Biochemist: The target is an endonuclease from an unclassified Methanosphaera.

Target sequence: MEEKAMVDKGNYCIVIEVKEDCDIRIGARGIVHFTSGYYVYVGSALNSLSKRIERHLSDSKRKHWHADYLLLNKNTQIMEVIYTYCTKKIECSIACEILKSSDDYIELFGCSDCNCISHLYYFREYCDAIKSSIASYEKNSYKAYTYLSPHTYGRNSQTHQESME

Starting minibinder: MTLEEIIELLKSNEQESYYKARERAGEVPLEDLKEYLKKLEEKEEEKTSLYKFLELIIYIVEREKKNQ

This is the structural model for those sequences.
Amino acid sequence: MEEKAMVDKGNYCIVIEVKEDCDIRIGARGIVHFTSGYYVYVGSALNSLSKRIERHLSDSKRKHWHADYLLLNKNTQIMEVIYTYCTKKIECSIACEILKSSDDYIELFGCSDCNCISHLYYFREYCDAIKSSIASYEKNSYKAYTYLSPHTYGRNSQTHQESME
Amino acid sequence: MTLEEIIELLKSNEQESYYKARERAGEVPLEDLKEYLKKLEEKEEEKTSLYKFLELIIYIVEREKKNQ
């Protein structure tokens, strides 16, 4: 019997480029410094994985989560999403595996309801961020799926006058 | 797209070139990609951007083929 357990629920890693060293206000946390490079944000969506990922990719949303402040900053760009289908919230297990290979992390980022050290991990190199994210799912016995951001990829970073300026 | 074109894209060390190479890497036999990676290993070039991007592309393509 073929596996068709594609319930729209699961966990995701958003790979984010910070183009230049910068300081960003992250809600009530205040000003946080970001070194240029790549960040992996770990989350879960047990209501709708596809809608949650779509929301993170969107530039037209209200700032609600820590991640929103980061992702809506013009010095950042979503490069890729690595995700898995799963009816369980495994984001802390995923974060633990990513920690082992990360170069640094932003302490307690996105951790209001858990005991994780962080949900945002820093990598100096893009390839390491991607491999770490994929491996984190595989080490937890889940298949990793990858998705290149269509807005970033399709727009080639060159903005039309109608794009976000 | 040929192996040589993939390699040239990856040598640029740019994300857009990586995206183009990754999108079309399936047009090149997987064994040809792996053979080139092995040649880079024999030259002790594992720390180059080319090696890292090629390794990542192979890593991803293998998983895509396994998933059908």
């Amino acid at each position: 019997m073929e596996e068709k357990a594609m319930v729209d629920k699961g966990n995701y890693c958003i790979v984010i480029e910070v183009k230049e060293d910068c300081d960003i206000r992250i809600g009530a946390r205040g000003i946080v410094h970001f070194t240029s490079g790549y960040y992996v944000y770990v989350g879960s969506a047990l209501n709708s994985l596809s809608k949650r990922i779509e929301r993170h990719l969107s530039d037209s949303k209200r700032k609600h989560w820590h991640a929103d402040y980061l992702l809506l900053n013009k010095n950042t760009q979503i490069m890729e999403v690595i995700y898995t289908y799963c009816t369980k919230k495994i984001e802390c297990s995923i974060a633990c595996e990513i920690l082992k290979s990360s170069d640094d992390y932003i302490e307690l980022f996105g951790c209001s309801d858990c005991n994780c050290i962080s949900h945002l991990y820093y990598f100096r190199e893009y390839c390491d961020a991607i491999k770490s994210s994929i491996a984190s799912y595989e080490k937890n016995s889940y298949k990793a799926y990858t998705y290149l951001s269509p807005h970033t990829y399709g727009r080639n970073s060159q903005t039309h006058q109608e794009s976000m300026e | 797209m040929t192996l040589e074109e993939i390699i040239e894209l990856l040598k640029s060390n740019e994300q857009e070139s990586y995206y183009k190479a990754r999108e079309r890497a399936g047009e090149v036999p997987l064994e040809d990609l792996k053979e080139y990676l092995k040649k880079l290993e024999e030259k002790e070039e594992e720390k180059t951007s080319l090696y890292k991007f090629l390794e990542l592309i192979i890593y991803i393509v293998e998983r895509e083929k396994k998933n059908q």

Structural biologist: Every structure and binding outcome here is computed, not measured.

Biochemist: Take R22Y/E23Q/L56I/R63S. Binder R22 contacts target E80, T146 and L148, E23 has no steady partner, L56 rests on target C127, I130 and K131, and R63 pairs with target E138. Is it correct that this mutant outperforms the starting design?

Structural biologist: No, it is predicted to bind far worse, with no reliable placement on the target. With the swaps made together, none can be singled out.

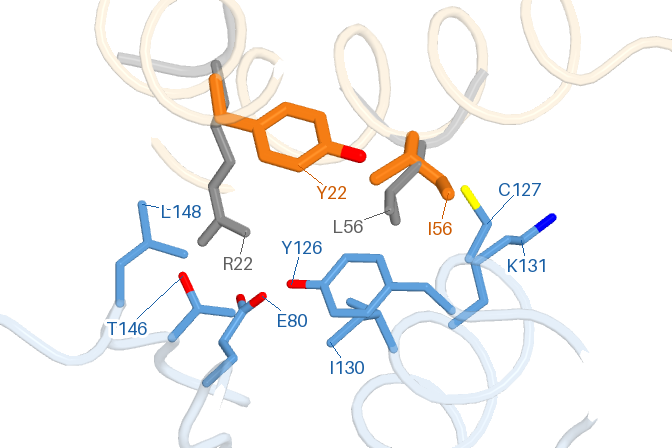
R22Y and L56I overlaid on the earlier pose near target E80, C127, I130 and L148, with old side chains gray, new ones orange and target residues blue. Each close-up shows one of several predicted models, with close polar atoms joined by dashes; some don't hold up in repeat predictions, and the text doesn't count them.

Biochemist: Binder K52 lies against target E125 and C127, forming a salt bridge with E125. Does K52R cost us anything?

Structural biologist: No, predicted binding holds. Arginine keeps those contacts, so either positive side chain seems to serve. The starting design remains the incumbent, our best so far.

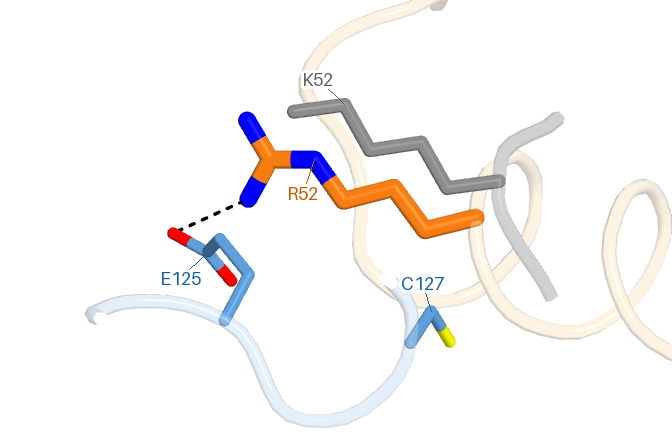
K52R beside target E125 and C127.

Biochemist: Should I prioritize Q15D? That glutamine, on binder helix 2, sits against target M79 and Y126.

Structural biologist: There's no particular reason to, as predicted binding is unchanged. The shorter aspartate leaves both and only grazes target H151, suggesting that the glutamine's contacts contribute little.

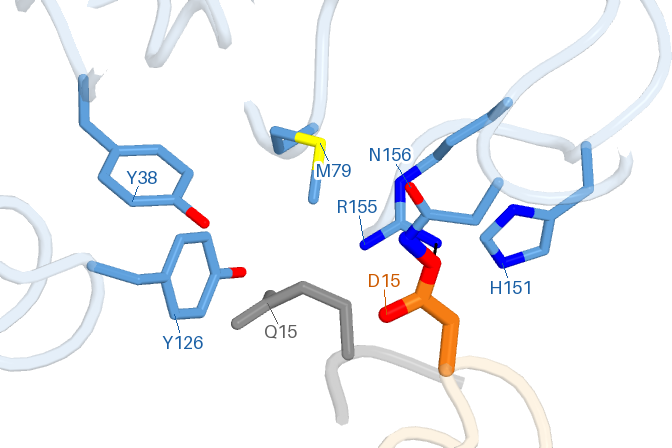
Q15D with target M79, Y126 and H151.

Biochemist: Does Q15I, putting a hydrophobic side chain by the same target residues, beat the incumbent?

Structural biologist: No, it is predicted to be on par. Isoleucine keeps M79 and Y126 and adds target Y38, but the extra contact brings no evident gain. We keep glutamine.

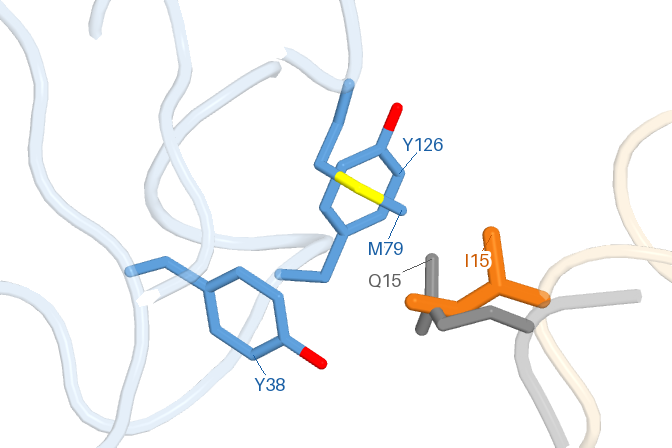
Q15I with target Y38, M79 and Y126.

Biochemist: E55, on binder helix 4, forms a salt bridge with target K131. Do we lose anything with E55R?

Structural biologist: Yes, predicted binding drops sharply, and the mutant finds no dependable pose. A longer, positive side chain probably repels K131 and may crowd the interface too.

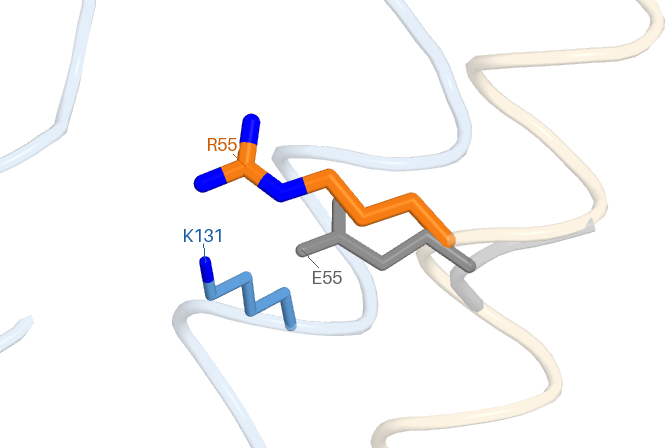
E55R and target K131.

Biochemist: Binder R22 has a salt bridge to target E80, a hydrogen bond to T146 and contact with L148. Does R22N deserve priority?

Structural biologist: Not especially; predicted binding stays about level. The binder shifts, and asparagine merely brushes target S149. The arginine looks dispensable here, perhaps because the shift compensates, but it stays in the incumbent.

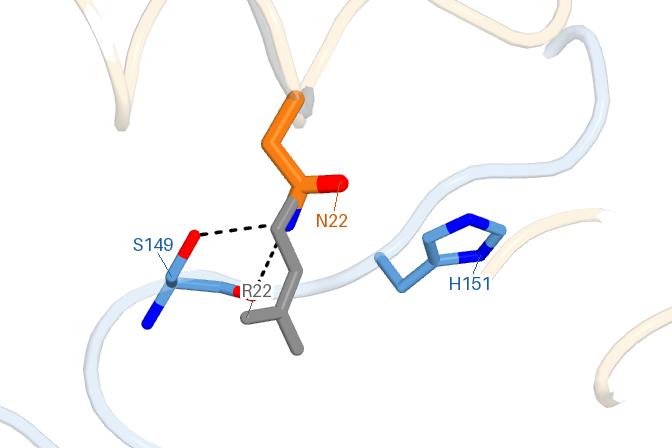
R22N near target S149 and H151, with the old binder overlaid on the new pose.

Biochemist: Now E16Y/Y18F/Y19E/K52L. Binder E16 grazes target Y153, Y18 leans on target Y126, Y19 hydrogen-bonds to the backbone of target M79 and touches L148, and K52 pairs with target E125. Does this outperform the incumbent?

Structural biologist: No, it underperforms badly in the prediction, with no credible docking. It removes hydrogen-bonding groups and rearranges charges all at once, so the cause is unresolved.

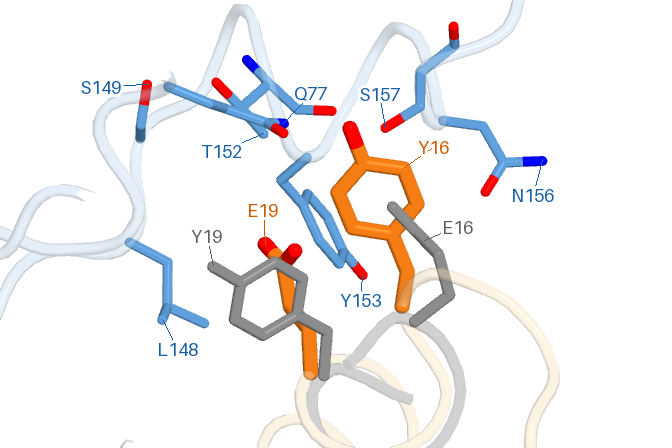
Y19E and E16Y overlaid on the earlier pose near target Q77, L148 and Y153.

Biochemist: Is there a price for Q15H/Y19N/E23Q/L56A? Binder Q15 touches target M79 and Y126, Y19 touches target M79 and L148, E23 has no steady contact, and L56 meets target C127, I130 and K131.

Structural biologist: No, there is a large predicted gain, and this becomes the incumbent. H15 hydrogen-bonds to target Q77 and touches M79. N19 meets target T152, while Q23 hydrogen-bonds to T152 and touches L148 and Y153. A56 sits against target Y126 and C127.

The binder also moves, and its Y18 gains contact with target M79 and a hydrogen bond to Y126. Smaller side chains at 19 and 56 may let the helices settle differently, but no individual swap can take the credit.

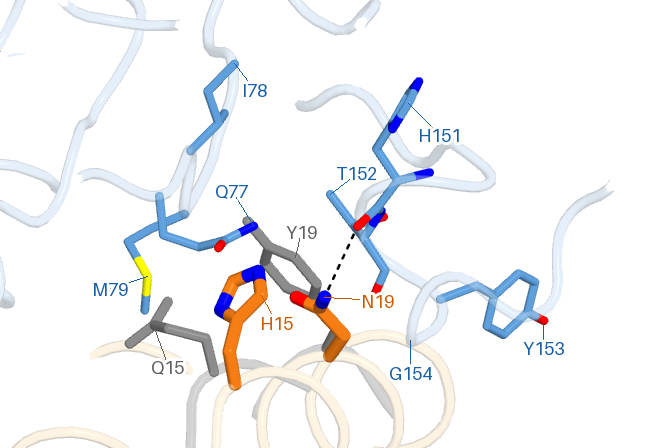
Q15H and Y19N near target Q77, M79 and T152, with the old binder overlaid on the new pose.

Biochemist: In this incumbent, binder E64 hydrogen-bonds to target T146. Should I prioritize E64L?

Structural biologist: No, predicted binding falls. Leucine only skims target A144 and T146, and the binder takes a different pose. Its side chain cannot hydrogen-bond, so the lost polar link plausibly helps hold helix 4 in position.

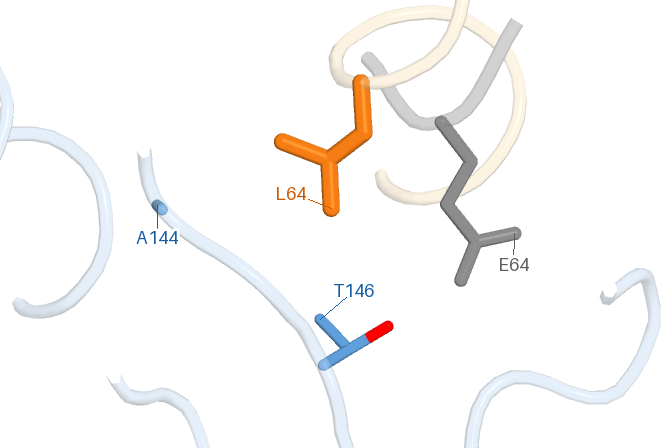
E64L beside target A144 and T146.

Biochemist: Binder K52 still pairs with target E125. Is K52H an improvement?

Structural biologist: No, predicted performance is on par. Histidine touches E125 and hydrogen-bonds to it, so a polar partner seems to do as well as a full positive charge. Lysine stays.

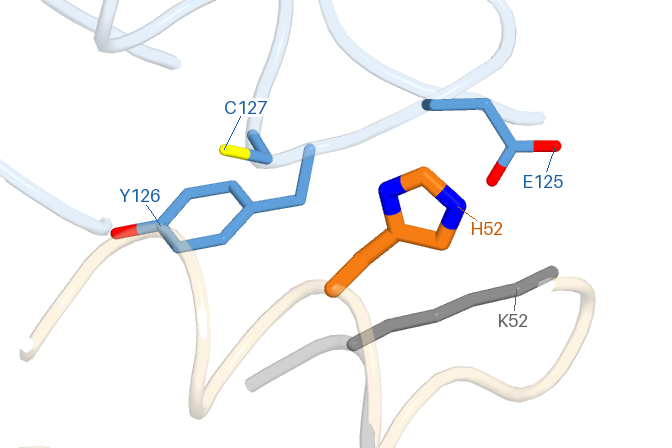
K52H with target E125, Y126 and C127.

Biochemist: Binder R63 lies against target I134 and forms a salt bridge with E138. Does R63S alone cost us binding?

Structural biologist: No, predicted binding improves, making this the incumbent. Serine still touches I134, and binder K66 takes over the salt bridge to E138. Removing a long, flexible side chain may cost little when a neighbor can supply its charge. Both R63S and E23Q appeared in the first mutant, so a poor combination needn't condemn its parts.

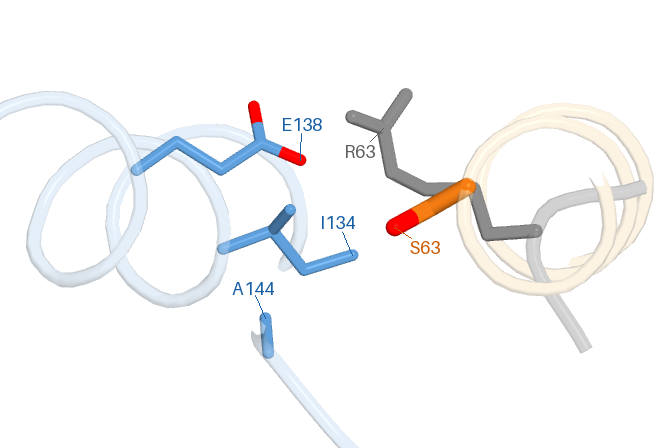
R63S with target I134, E138 and A144.

Biochemist: One helical turn away, binder Y59 rests on target K131 and I134. Should Y59V go high on my list?

Structural biologist: Yes, predicted binding rises, and we carry it forward with R63S. Valine keeps K131 and trades I134 for target I130. A compact hydrophobic group probably fits this target helix more snugly than a bulky ring.

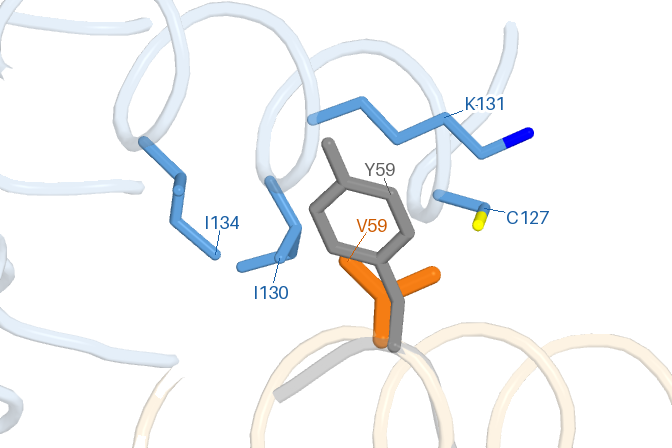
Y59V with target I130, K131 and I134.

Biochemist: Binder E55 now lies against target C127. Does E55F outperform the incumbent?

Structural biologist: No, it is predicted to bind worse. Phenylalanine also touches C127, so the contacts don't explain the drop. As with arginine, added bulk or the loss of negative charge near target K131 may matter.

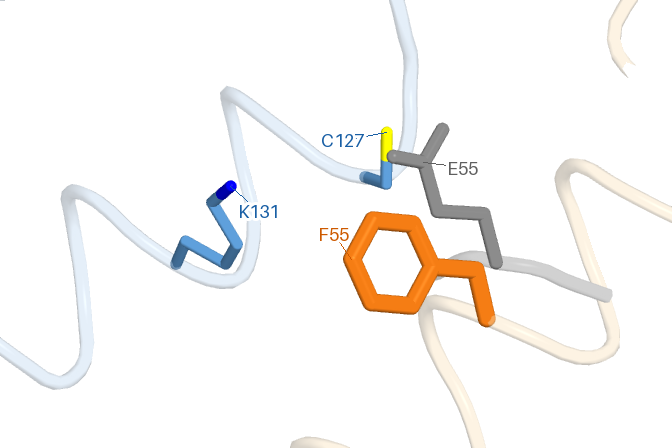
E55F with target C127 and K131.

Biochemist: Binder Y18 now sits against target M79 and Y126 and hydrogen-bonds to E80 and Y126. Does Y18D cost anything?

Structural biologist: Yes, the predicted loss is large. Aspartate makes no lasting contact. Binder R22 also loses its hydrogen bond to target T146, and binder I60 loses contact with target E80. The tyrosine seems to organize its neighbors, and an acid is an unlikely partner for E80.

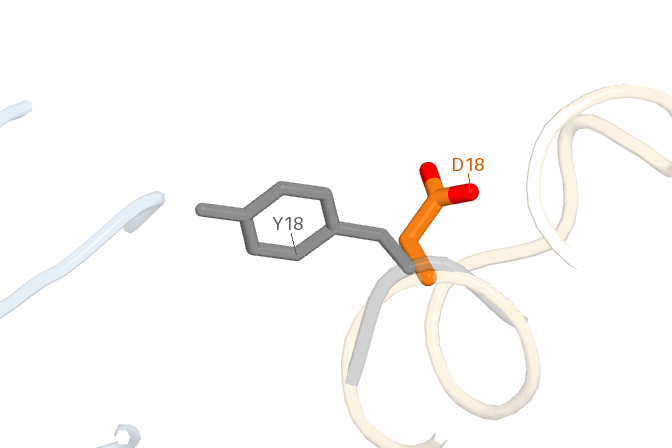
Y18D, with the old binder overlaid on the new pose and no target residue close enough to draw.

Biochemist: What priority would you give Y18F, which keeps the ring and removes only the hydroxyl?

Structural biologist: A low one, since predicted binding again falls steeply. Phenylalanine still touches target M79 and Y126, but the hydrogen bonds disappear, as does binder I60's contact with target E80. The ring alone appears insufficient, which points to the hydroxyl as an anchor.

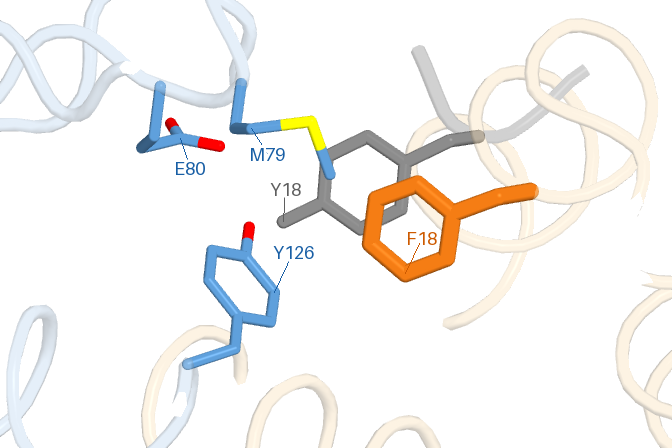
Y18F with target M79, E80 and Y126.

Biochemist: Consider K52M/F53Y/E55Q/I60N. Binder K52 pairs with target E125, F53 touches target Y126, E55 touches target C127, and I60 nestles against target E80, I130 and T146. Does this beat the incumbent?

Structural biologist: No, it is predicted to do far worse, with no trustworthy pose. Removing charges while making nonpolar contacts more polar could spoil the helix 4 face, though we can't apportion the blame.

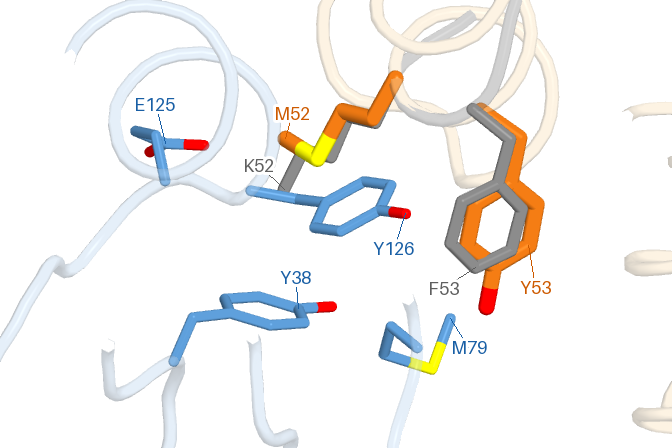
F53Y and K52M overlaid on the earlier pose near target M79, E125 and Y126.

Biochemist: Binder H15 touches target Q77 and M79 and hydrogen-bonds to Q77. Would H15M cost us?

Structural biologist: No, predicted binding holds. Methionine keeps both neighbors without the hydrogen bond, and binder K52's salt bridge to target E125 also lapses. Neither link looks essential. The incumbent keeps histidine.

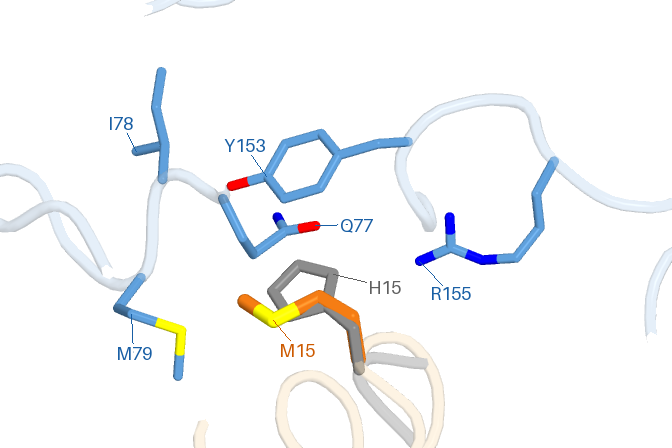
H15M near target Q77 and M79, with the old binder overlaid on the new pose.

Biochemist: Which design comes out best overall?

Structural biologist: The one carrying Q15H/Y19N/E23Q/L56A/Y59V/R63S. It is predicted to bind far better than the start, with a confidently modelled interface.

Final sequence: MTLEEIIELLKSNEHESYNKARQRAGEVPLEDLKEYLKKLEEKEEEKTSLYKFLEAIIVIVESEKKNQ

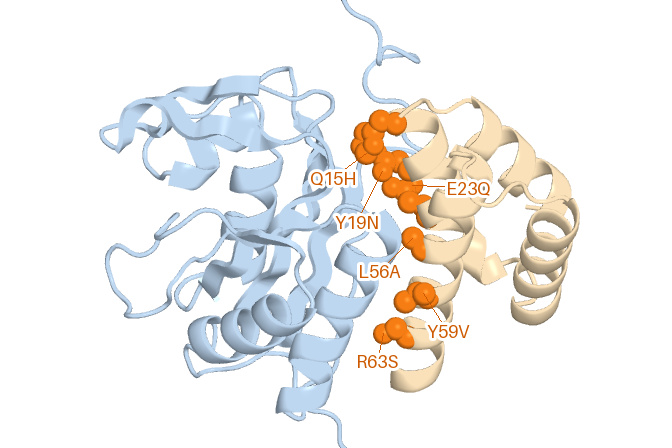
The whole final complex, with the target pale blue, the binder pale orange and side chains that differ from the start as orange spheres.

Biochemist: So what does this target want from a binder?

Structural biologist: On binder helix 2, the predictions favor tyrosine at 18, with its ring against target M79 and Y126 and its hydroxyl bonding to E80 and Y126. On helix 4, they favor small side chains facing the target helix from Y126 to I134: valine at 59, serine at 63 and perhaps alanine at 56, which was never tested alone. Binder F53 and I60 add hydrophobic contact, though their separate importance is unknown.

Around that core, they favor glutamate at 55, near target C127 and K131, and at 64, bonding to target T146. Binder K66 supplies a positive partner for target E138. Position 15 tolerates varied chemistry, and position 52 accepts lysine, arginine or histidine opposite target E125. Binder R22 reaches target E80 and T146, although it was replaceable in the starting design.

The predictions argue against losing the hydroxyl at 18, putting a bulky or positive residue at 55, replacing the polar group at 64 with a hydrophobic one, or restoring the large side chains at 59 and 63.